The starting design is a 114-residue nanobody that sits against a helix and the neighbouring strands of its target, a TNT domain-containing protein from Mycobacterium. All structures and binding outcomes here are computed predictions, not measurements.

Target sequence: MIYPDKDDPAKPYAIPGTAHDMTEAEIWALDGTKVDRIGYPGGEWLAPVGTPYEARSLPHTNLDKPYFAYTVNVKAGLPPGWKLEESLAAPWFGHPGGGPQYKIIAPPDDWPKVQDLIDRGFLTRD

Starting nanobody: QVQLVETGGGLVQPGGSLRLSCTASGFTFSFRWVTWYRQAPGKQRELVAVIGHDGITKNYTDSVRGRFTISRDNTKNMVYLQMNSLKPEDTAVYYCNVGFLNSWGQGTQVTVSS

Backbone model:
Amino acid sequence: MIYPDKDDPAKPYAIPGTAHDMTEAEIWALDGTKVDRIGYPGGEWLAPVGTPYEARSLPHTNLDKPYFAYTVNVKAGLPPGWKLEESLAAPWFGHPGGGPQYKIIAPPDDWPKVQDLIDRGFLTRD
Amino acid sequence: QVQLVETGGGLVQPGGSLRLSCTASGFTFSFRWVTWYRQAPGKQRELVAVIGHDGITKNYTDSVRGRFTISRDNTKNMVYLQMNSLKPEDTAVYYCNVGFLNSWGQGTQVTVSS
Repeated sequence: MIYPDKDDPAKPYAIPGTAHDMTEAEIWALDGTKVDRIGYPGGEWLAPVGTPYEARSLPHTNLDKPYFAYTVNVKAGLPPGWKLEESLAAPWFGHPGGGPQYKIIAPPDDWPKVQDLIDRGFLTRD
Repeated sequence: QVQLVETGGGLVQPGGSLRLSCTASGFTFSFRWVTWYRQAPGKQRELVAVIGHDGITKNYTDSVRGRFTISRDNTKNMVYLQMNSLKPEDTAVYYCNVGFLNSWGQGTQVTVSS
């Protein structure tokens, strides 16, 4: 099975031209909204609640993983130097993609996980 | 070159309404977040409202919450700011922006005068 690769422009995880680092105003707009993940909070990806599975471009093996939903609490803030990237999912694994997705971006010495945002209180498990 | 154009400003009495429009030149809004800012004379530009590309994810600064409504129509490549119950403190030049632009349009003047 071929996977997206952030370091290979021939294997983009996002539809080209759709990725951007979210501004403070855009993150501020997420306050009180719901995001989710199909999988344990050891990864770096989230999507808005209600995004269809086929729009997420996830491998079929993710259907065996648990589902978690979270509420965003912007007042807790991201860790210093961390950002969120928003993009539209590229088509992968036989799915059309096109769903909005959030990626946690950290400085080079950090390894970002959804769990880190939960621990900080930026995300609260529903 | 890519540009944003603001229209719909004017002079209104307190309690009045205006609808501002934001259009794009040289690019499409359909997957872009759009933010409205305002700047009164002698003050720093301040955040007013923001809308995500889905038209559902929105937020407002506290001073306008309940009075202003941000919306979008991606088929027309337009973002709107409906301003109701206008107050003299809403007097400012209003600007829209997307996060990748390094420049501002001319803005549209809103004047609320008794």

Numbering is sequential along each chain and follows no antibody scheme. The binder's Trp33, in CDR1, lies against target Met22, Glu26, Ala29, Leu30 and Glu86. Both it and the binder's His53, in CDR2, hydrogen-bond to Glu86, a strand residue. Nearby, binder Phe31 rests on target Thr18 and Leu88.

Along the target helix, the binder's framework Leu47 meets Ala25 and Trp28. From CDR2, Val50 and Asn59 cover target Trp28 and Ala29, and Thr57 leans on Ala29. Asn59 also hydrogen-bonds to the Trp28 backbone. Every replacement below is made in the binder, on the best design so far, called the parent.

Do Trp33→Arg, Lys58→Leu and Asn59→Ile make the nanobody less effective at binding? Yes, it is predicted to be less effective, and the parent stays. The design has no reliable placement on the target. Lys58 only grazes target Ala29, so losing the broad Trp33 ring or the Asn59 hydrogen bond is the likelier cause.

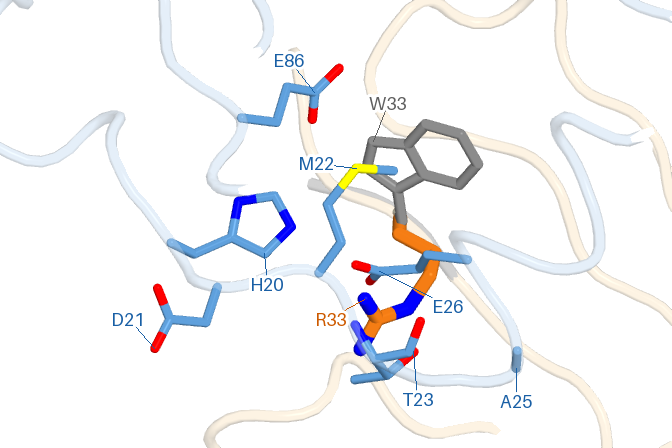
Trp33→Arg is overlaid on the parent's pose near target Met22, Glu26 and Glu86, with the old side chain gray, the new one orange and target residues blue. Here and below, any dashes link polar atoms that lie close in one sampled model; some don't hold up in repeat predictions, and the text doesn't count them.

Would His53→Arg with Thr57→Val help or hurt the interaction? The pair is predicted to hurt this parent and is set aside. These CDR2 positions supply a hydrogen bond to target Glu86 and contact with Ala29. The new design docks too uncertainly to show what arginine and valine do in their place.

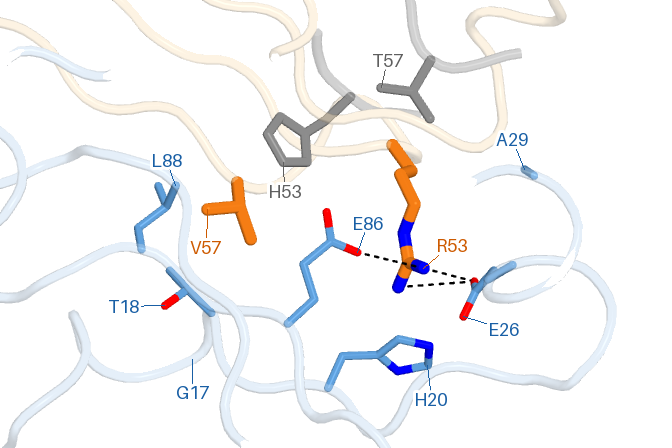
His53→Arg and Thr57→Val appear with target Thr18, Ala29, Glu86 and Leu88.

What consequence do Phe31→Tyr, Thr35→Tyr and Val50→Thr have for binding? Predicted binding becomes weaker, with no dependable pose, and none is kept. Hydroxyl groups enter two nonpolar contacts, at target Leu88 and at Trp28 and Ala29, while a large ring replaces a small CDR1 residue beside target Ala25. Either buried polarity or crowding could be responsible.

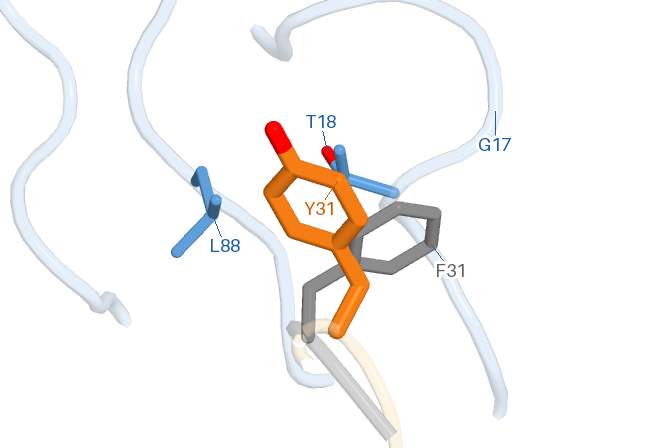
Phe31→Tyr is overlaid on the parent's pose beside target Gly17, Thr18 and Leu88.

Do Arg32→Tyr and Thr35→Gly render the binder less effective? Yes, according to the prediction, so the parent stands. The original CDR1 residues only brush target Gly17 and Ala25, and the new design has no clear placement, so contacts do not explain the loss. Glycine may loosen the backbone near the binder's Trp33.

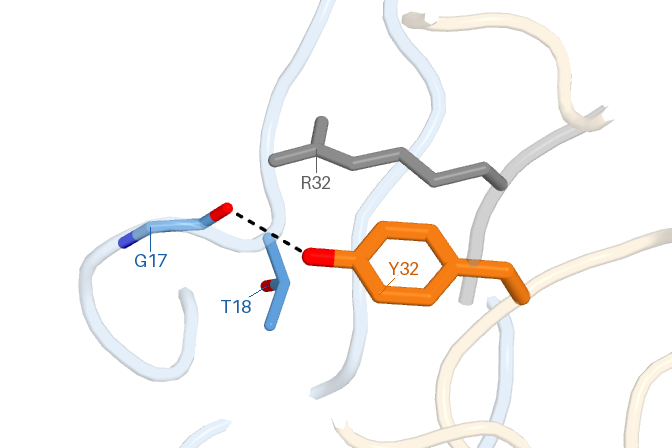
Arg32→Tyr is shown beside target Gly17 and Thr18.

Would Phe31→Arg, Arg32→Gln and Gly99→Ala help or hurt? They are predicted to help, and this design becomes the parent. Arg31 keeps the contact with target Leu88 but gives up Thr18, while Gln32 makes no lasting contact. In CDR3, Ala99 skims target His20 as well as the Thr23 and Glu26 that glycine approaches. These small shifts do not clearly explain the gain or single out one replacement.

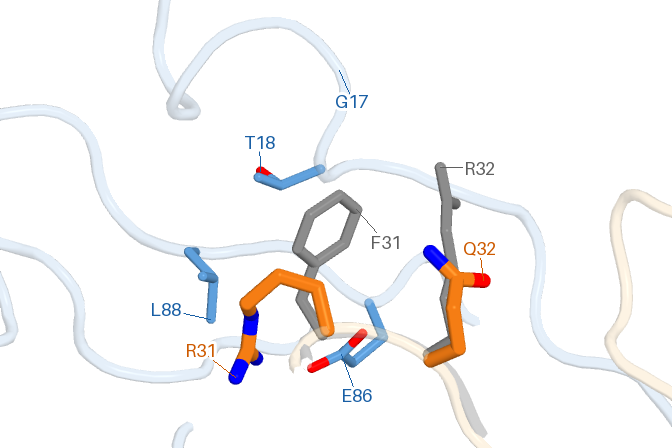
Phe31→Arg and Arg32→Gln appear with target Gly17, Thr18, Glu86 and Leu88.

What does His53→Arg alone do to binding? Predicted binding becomes much weaker, and histidine stays. The parent's hydrogen bond to target Glu86 gives way to an unsettled pose. Arginine can pair with glutamate, but complementary charge is apparently not enough in these surroundings.

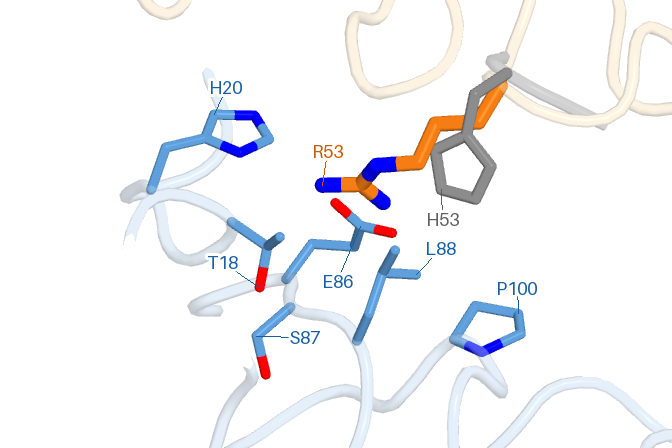
His53→Arg is overlaid on the parent's pose near target Thr18, Glu86 and Leu88.

Does Thr35→Ser leave the binder less effective? Yes, it is computed to be less effective, and threonine is retained. Both side chains make only glancing contact with target Ala25, so the interface offers no explanation. Threonine's extra methyl group may support the nanobody's own structure.

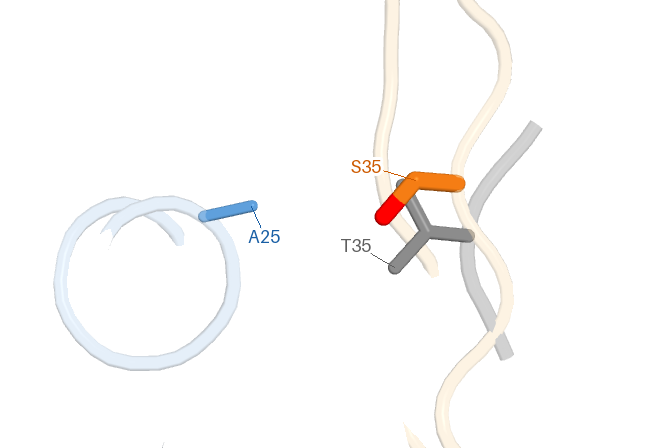
Thr35→Ser is shown beside target Ala25.

Would Val50→Lys help or hurt the interaction? It is predicted to hurt greatly and is dropped. Valine fits against target Trp28 and Ala29, whereas the lysine design finds no convincing position. A long, charged side chain probably suits this close, nonpolar patch poorly, since burying a charge without a partner is costly.

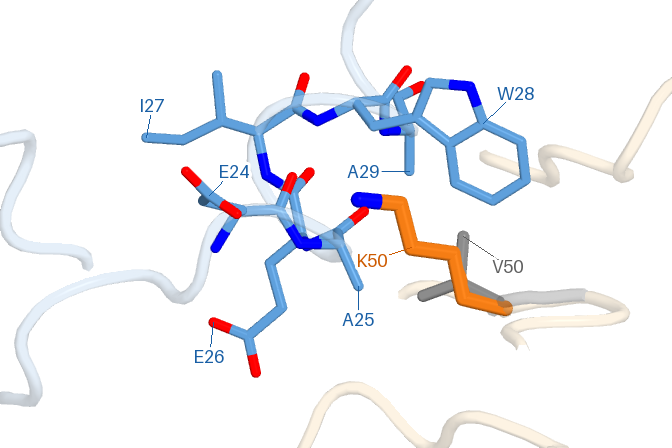
Val50→Lys is overlaid on the parent's pose near target Ala25, Trp28 and Ala29.

How do Arg31→Leu and Asn59→Phe affect binding? Modelled binding becomes far weaker, with no trustworthy pose, and the parent remains. Leucine could in principle preserve the contact with target Leu88, but a phenylalanine side chain cannot hydrogen-bond to the Trp28 backbone. That points to position 59 without isolating it.

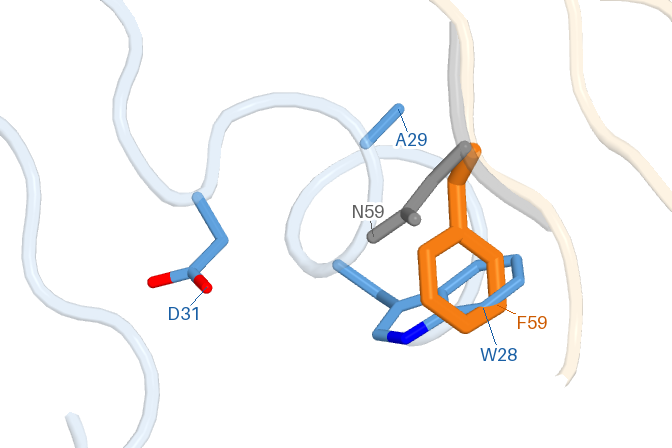
Asn59→Phe is overlaid on the parent's pose beside target Trp28, Ala29 and Asp31.

Do His53→Leu and Lys58→Val make the binder less effective? Yes, that is the prediction, and neither is carried forward. Leu53 hardly reaches target Glu86 and cannot replace histidine's hydrogen bond, while Val58 grazes Ala29 just as lysine does. Binder Arg31 gains contact with target Thr18, but this seems too little to offset the missing polar bond.

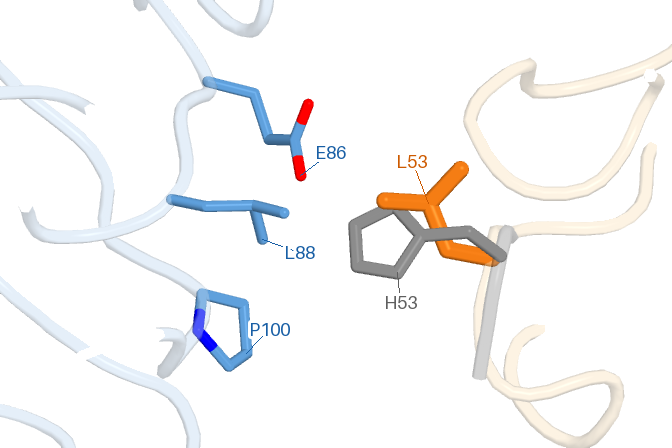
His53→Leu appears with target Glu86, Leu88 and Pro100.

Would Asn59→Ile on its own help or hurt? It hurts badly in the prediction, leaving the pose unresolved, so asparagine stays. Isoleucine is of similar size and could offer nonpolar surface to target Trp28 and Ala29, but it is branched near the backbone and has no amide. This suggests that the hydrogen bond to the Trp28 backbone helps anchor the binder.

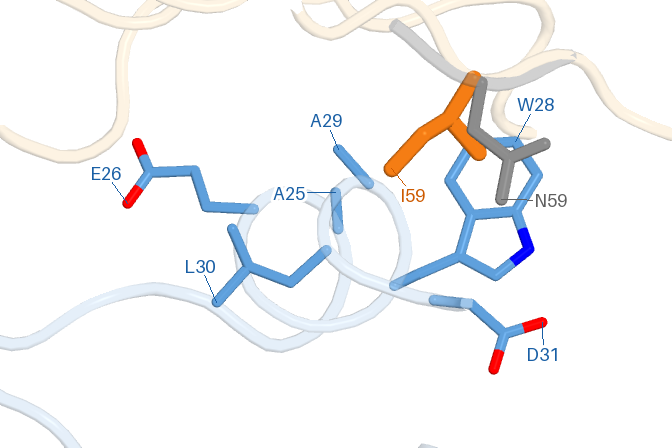
Asn59→Ile is overlaid on the parent's pose near target Trp28, Ala29 and Asp31.

What follows for binding from Arg31→Gly, Val50→Ile and Asn59→Thr? Binding is expected to be much weaker, and the design, which lacks a reliable pose, is discarded. Glycine has no side chain to lay on target Leu88, isoleucine adds bulk at Trp28 and Ala29, and threonine may be too short to reach the Trp28 backbone. Any of these could contribute.

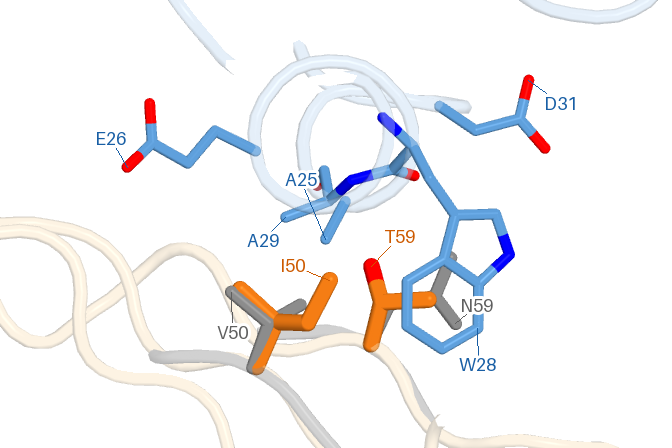
Asn59→Thr and Val50→Ile are overlaid on the parent's pose near target Ala25, Trp28 and Ala29.

Do Trp33→Leu and Ala99→Lys render the binder less effective? Yes, far less by prediction, and the parent is unchanged. Its Trp33 rests on target Met22 and Glu26, and its Ala99 lightly meets His20, Thr23 and Glu26. The new design cannot be placed with confidence, perhaps because leucine covers less surface or because lysine lacks room.

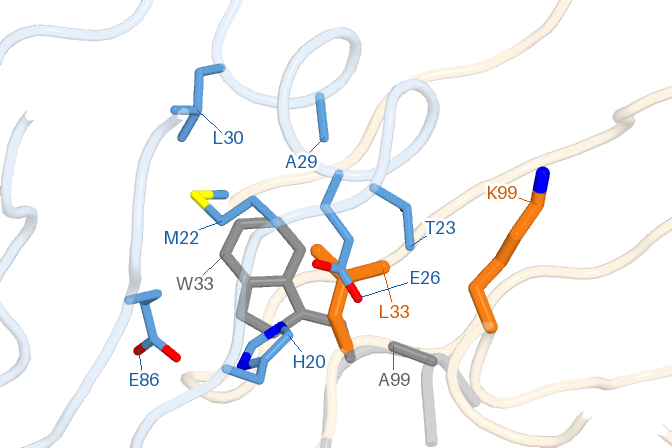
Trp33→Leu and Ala99→Lys are overlaid on the parent's pose near target His20, Met22 and Glu26.

Would Trp33→Arg, Lys58→Trp and Asn59→Val help or hurt? They are computed to hurt severely and are not kept. The ring on target Met22 and Glu26 disappears along with the amide that bonds to Trp28, and no firm pose emerges. A tryptophan at position 58, on the fringe of the interface, evidently does not compensate.

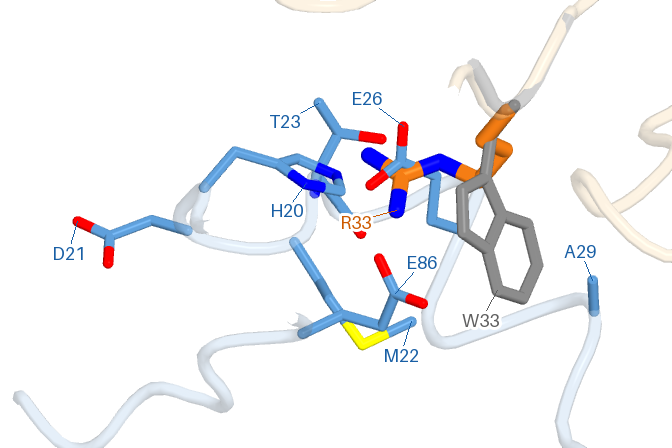
Trp33→Arg is overlaid on the parent's pose among target Met22, Glu26 and Glu86.

What consequence does Ala99→His have for binding? Predicted binding becomes stronger, and this design is the new parent. Where alanine only skims the target, histidine settles against His20 in a target loop. As the sole replacement it earns the credit, probably because its ring spans a gap that a methyl group cannot.

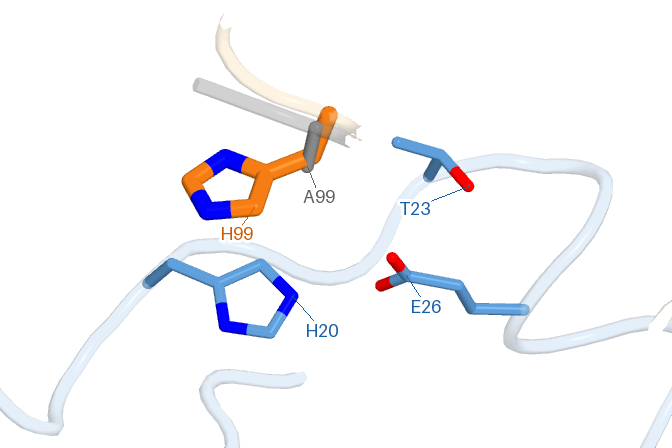
Ala99→His appears with target His20, Thr23 and Glu26.

Do Thr35→Val and Asn59→Asp make the binder less effective? Yes, it is predicted to be much less effective, with an uncertain pose, and both are rejected. Each preserves shape while changing chemistry. Valine removes a hydroxyl near target Ala25, and charged aspartate cannot donate a hydrogen bond to the Trp28 backbone. Nearby target Asp31 might also repel it.

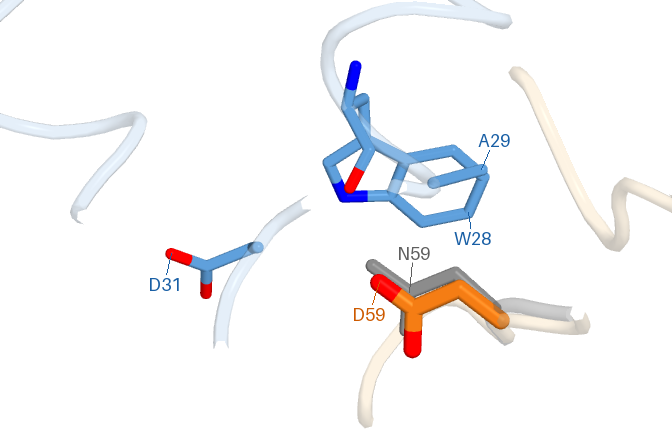
Asn59→Asp is overlaid on the parent's pose beside target Trp28, Ala29 and Asp31.

Would His53→Arg with Thr57→Val help or hurt the present parent? The pair is predicted to help, and both are carried forward. In place of histidine's hydrogen bond, Arg53 forms a salt bridge with target Glu86, lies along Glu86 and Leu88, and hydrogen-bonds to the Thr18 backbone. Val57 keeps target Ala29 and adds Leu30, although binder Trp33 loses its contact with Ala29.

The same pair fares worse in the starting design, which differs only at positions 31, 32 and 99. Some combination of Arg31, Gln32 and His99 may seat the binder so that the new contacts can form.

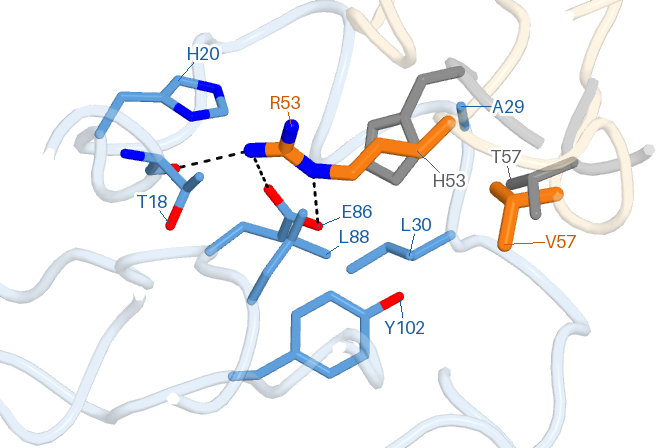
His53→Arg and Thr57→Val appear with target Thr18, Ala29, Leu30, Glu86 and Leu88.

What do Trp33→Phe, Thr35→Tyr and His99→Val do to binding? Computed binding becomes far weaker, no dependable pose remains, and the parent stays. Phenylalanine lacks the ring NH with which tryptophan bonds to target Glu86, tyrosine may crowd Ala25, and valine may fall short of His20. Their separate effects cannot be told apart.

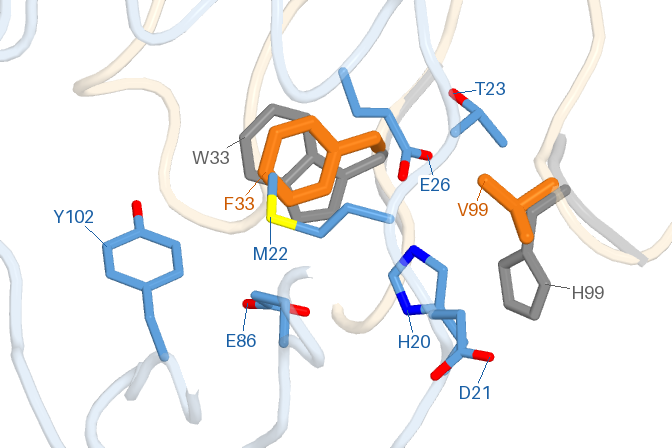
Trp33→Phe and His99→Val are overlaid on the parent's pose near target His20, Met22, Glu26 and Glu86.

The best design overall carries Phe31→Arg, Arg32→Gln, His53→Arg, Thr57→Val and Gly99→His. It is predicted to bind far better than the starting design, with moderate confidence in the modelled interface.

Final nanobody: QVQLVETGGGLVQPGGSLRLSCTASGFTFSRQWVTWYRQAPGKQRELVAVIGRDGIVKNYTDSVRGRFTISRDNTKNMVYLQMNSLKPEDTAVYYCNVHFLNSWGQGTQVTVSS

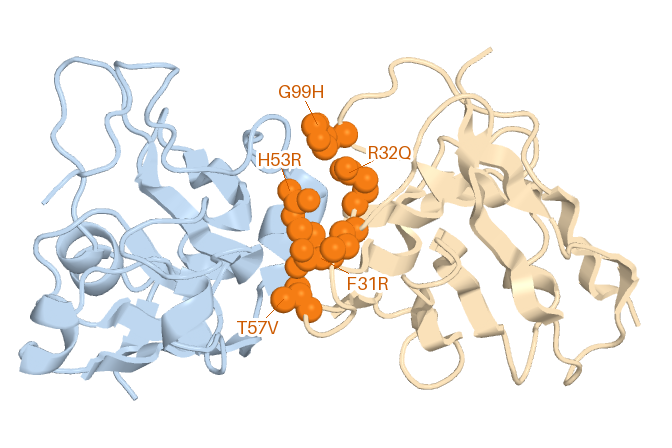
The whole final complex shows the target in pale blue and the binder in pale orange, with side chains that differ from the start as orange spheres.

Against the target helix, the predictions favor modestly sized nonpolar side chains and one well-placed polar group. Binder Leu47, Val50 and Val57 together cover target Ala25, Trp28, Ala29 and Leu30, while binder Asn59 offers a neutral amide to the Trp28 backbone. Binder Trp33 links this region to the strands, spreading over target Met22 and Glu26 and bonding to Glu86. Every design that replaces Trp33 or Asn59 fares worse, though only Asn59 is changed alone.

Toward the strands and loop, they favor a hydrogen-bond donor at binder position 53 facing target Glu86. Arginine serves best, but only in the design that also has Val57 and His99, whose ring meets target His20. Binder Arg31 lies on target Leu88 and, in the final design, bonds to the Gly98 backbone.

The predictions argue against lysine at position 50, leucine at 53 and giving up Trp33 or Asn59. They also favor keeping Thr35, which scarcely meets the target yet is never replaced with a gain. Because one pair of replacements hurts one parent and helps another, each choice needs judging among its neighbours.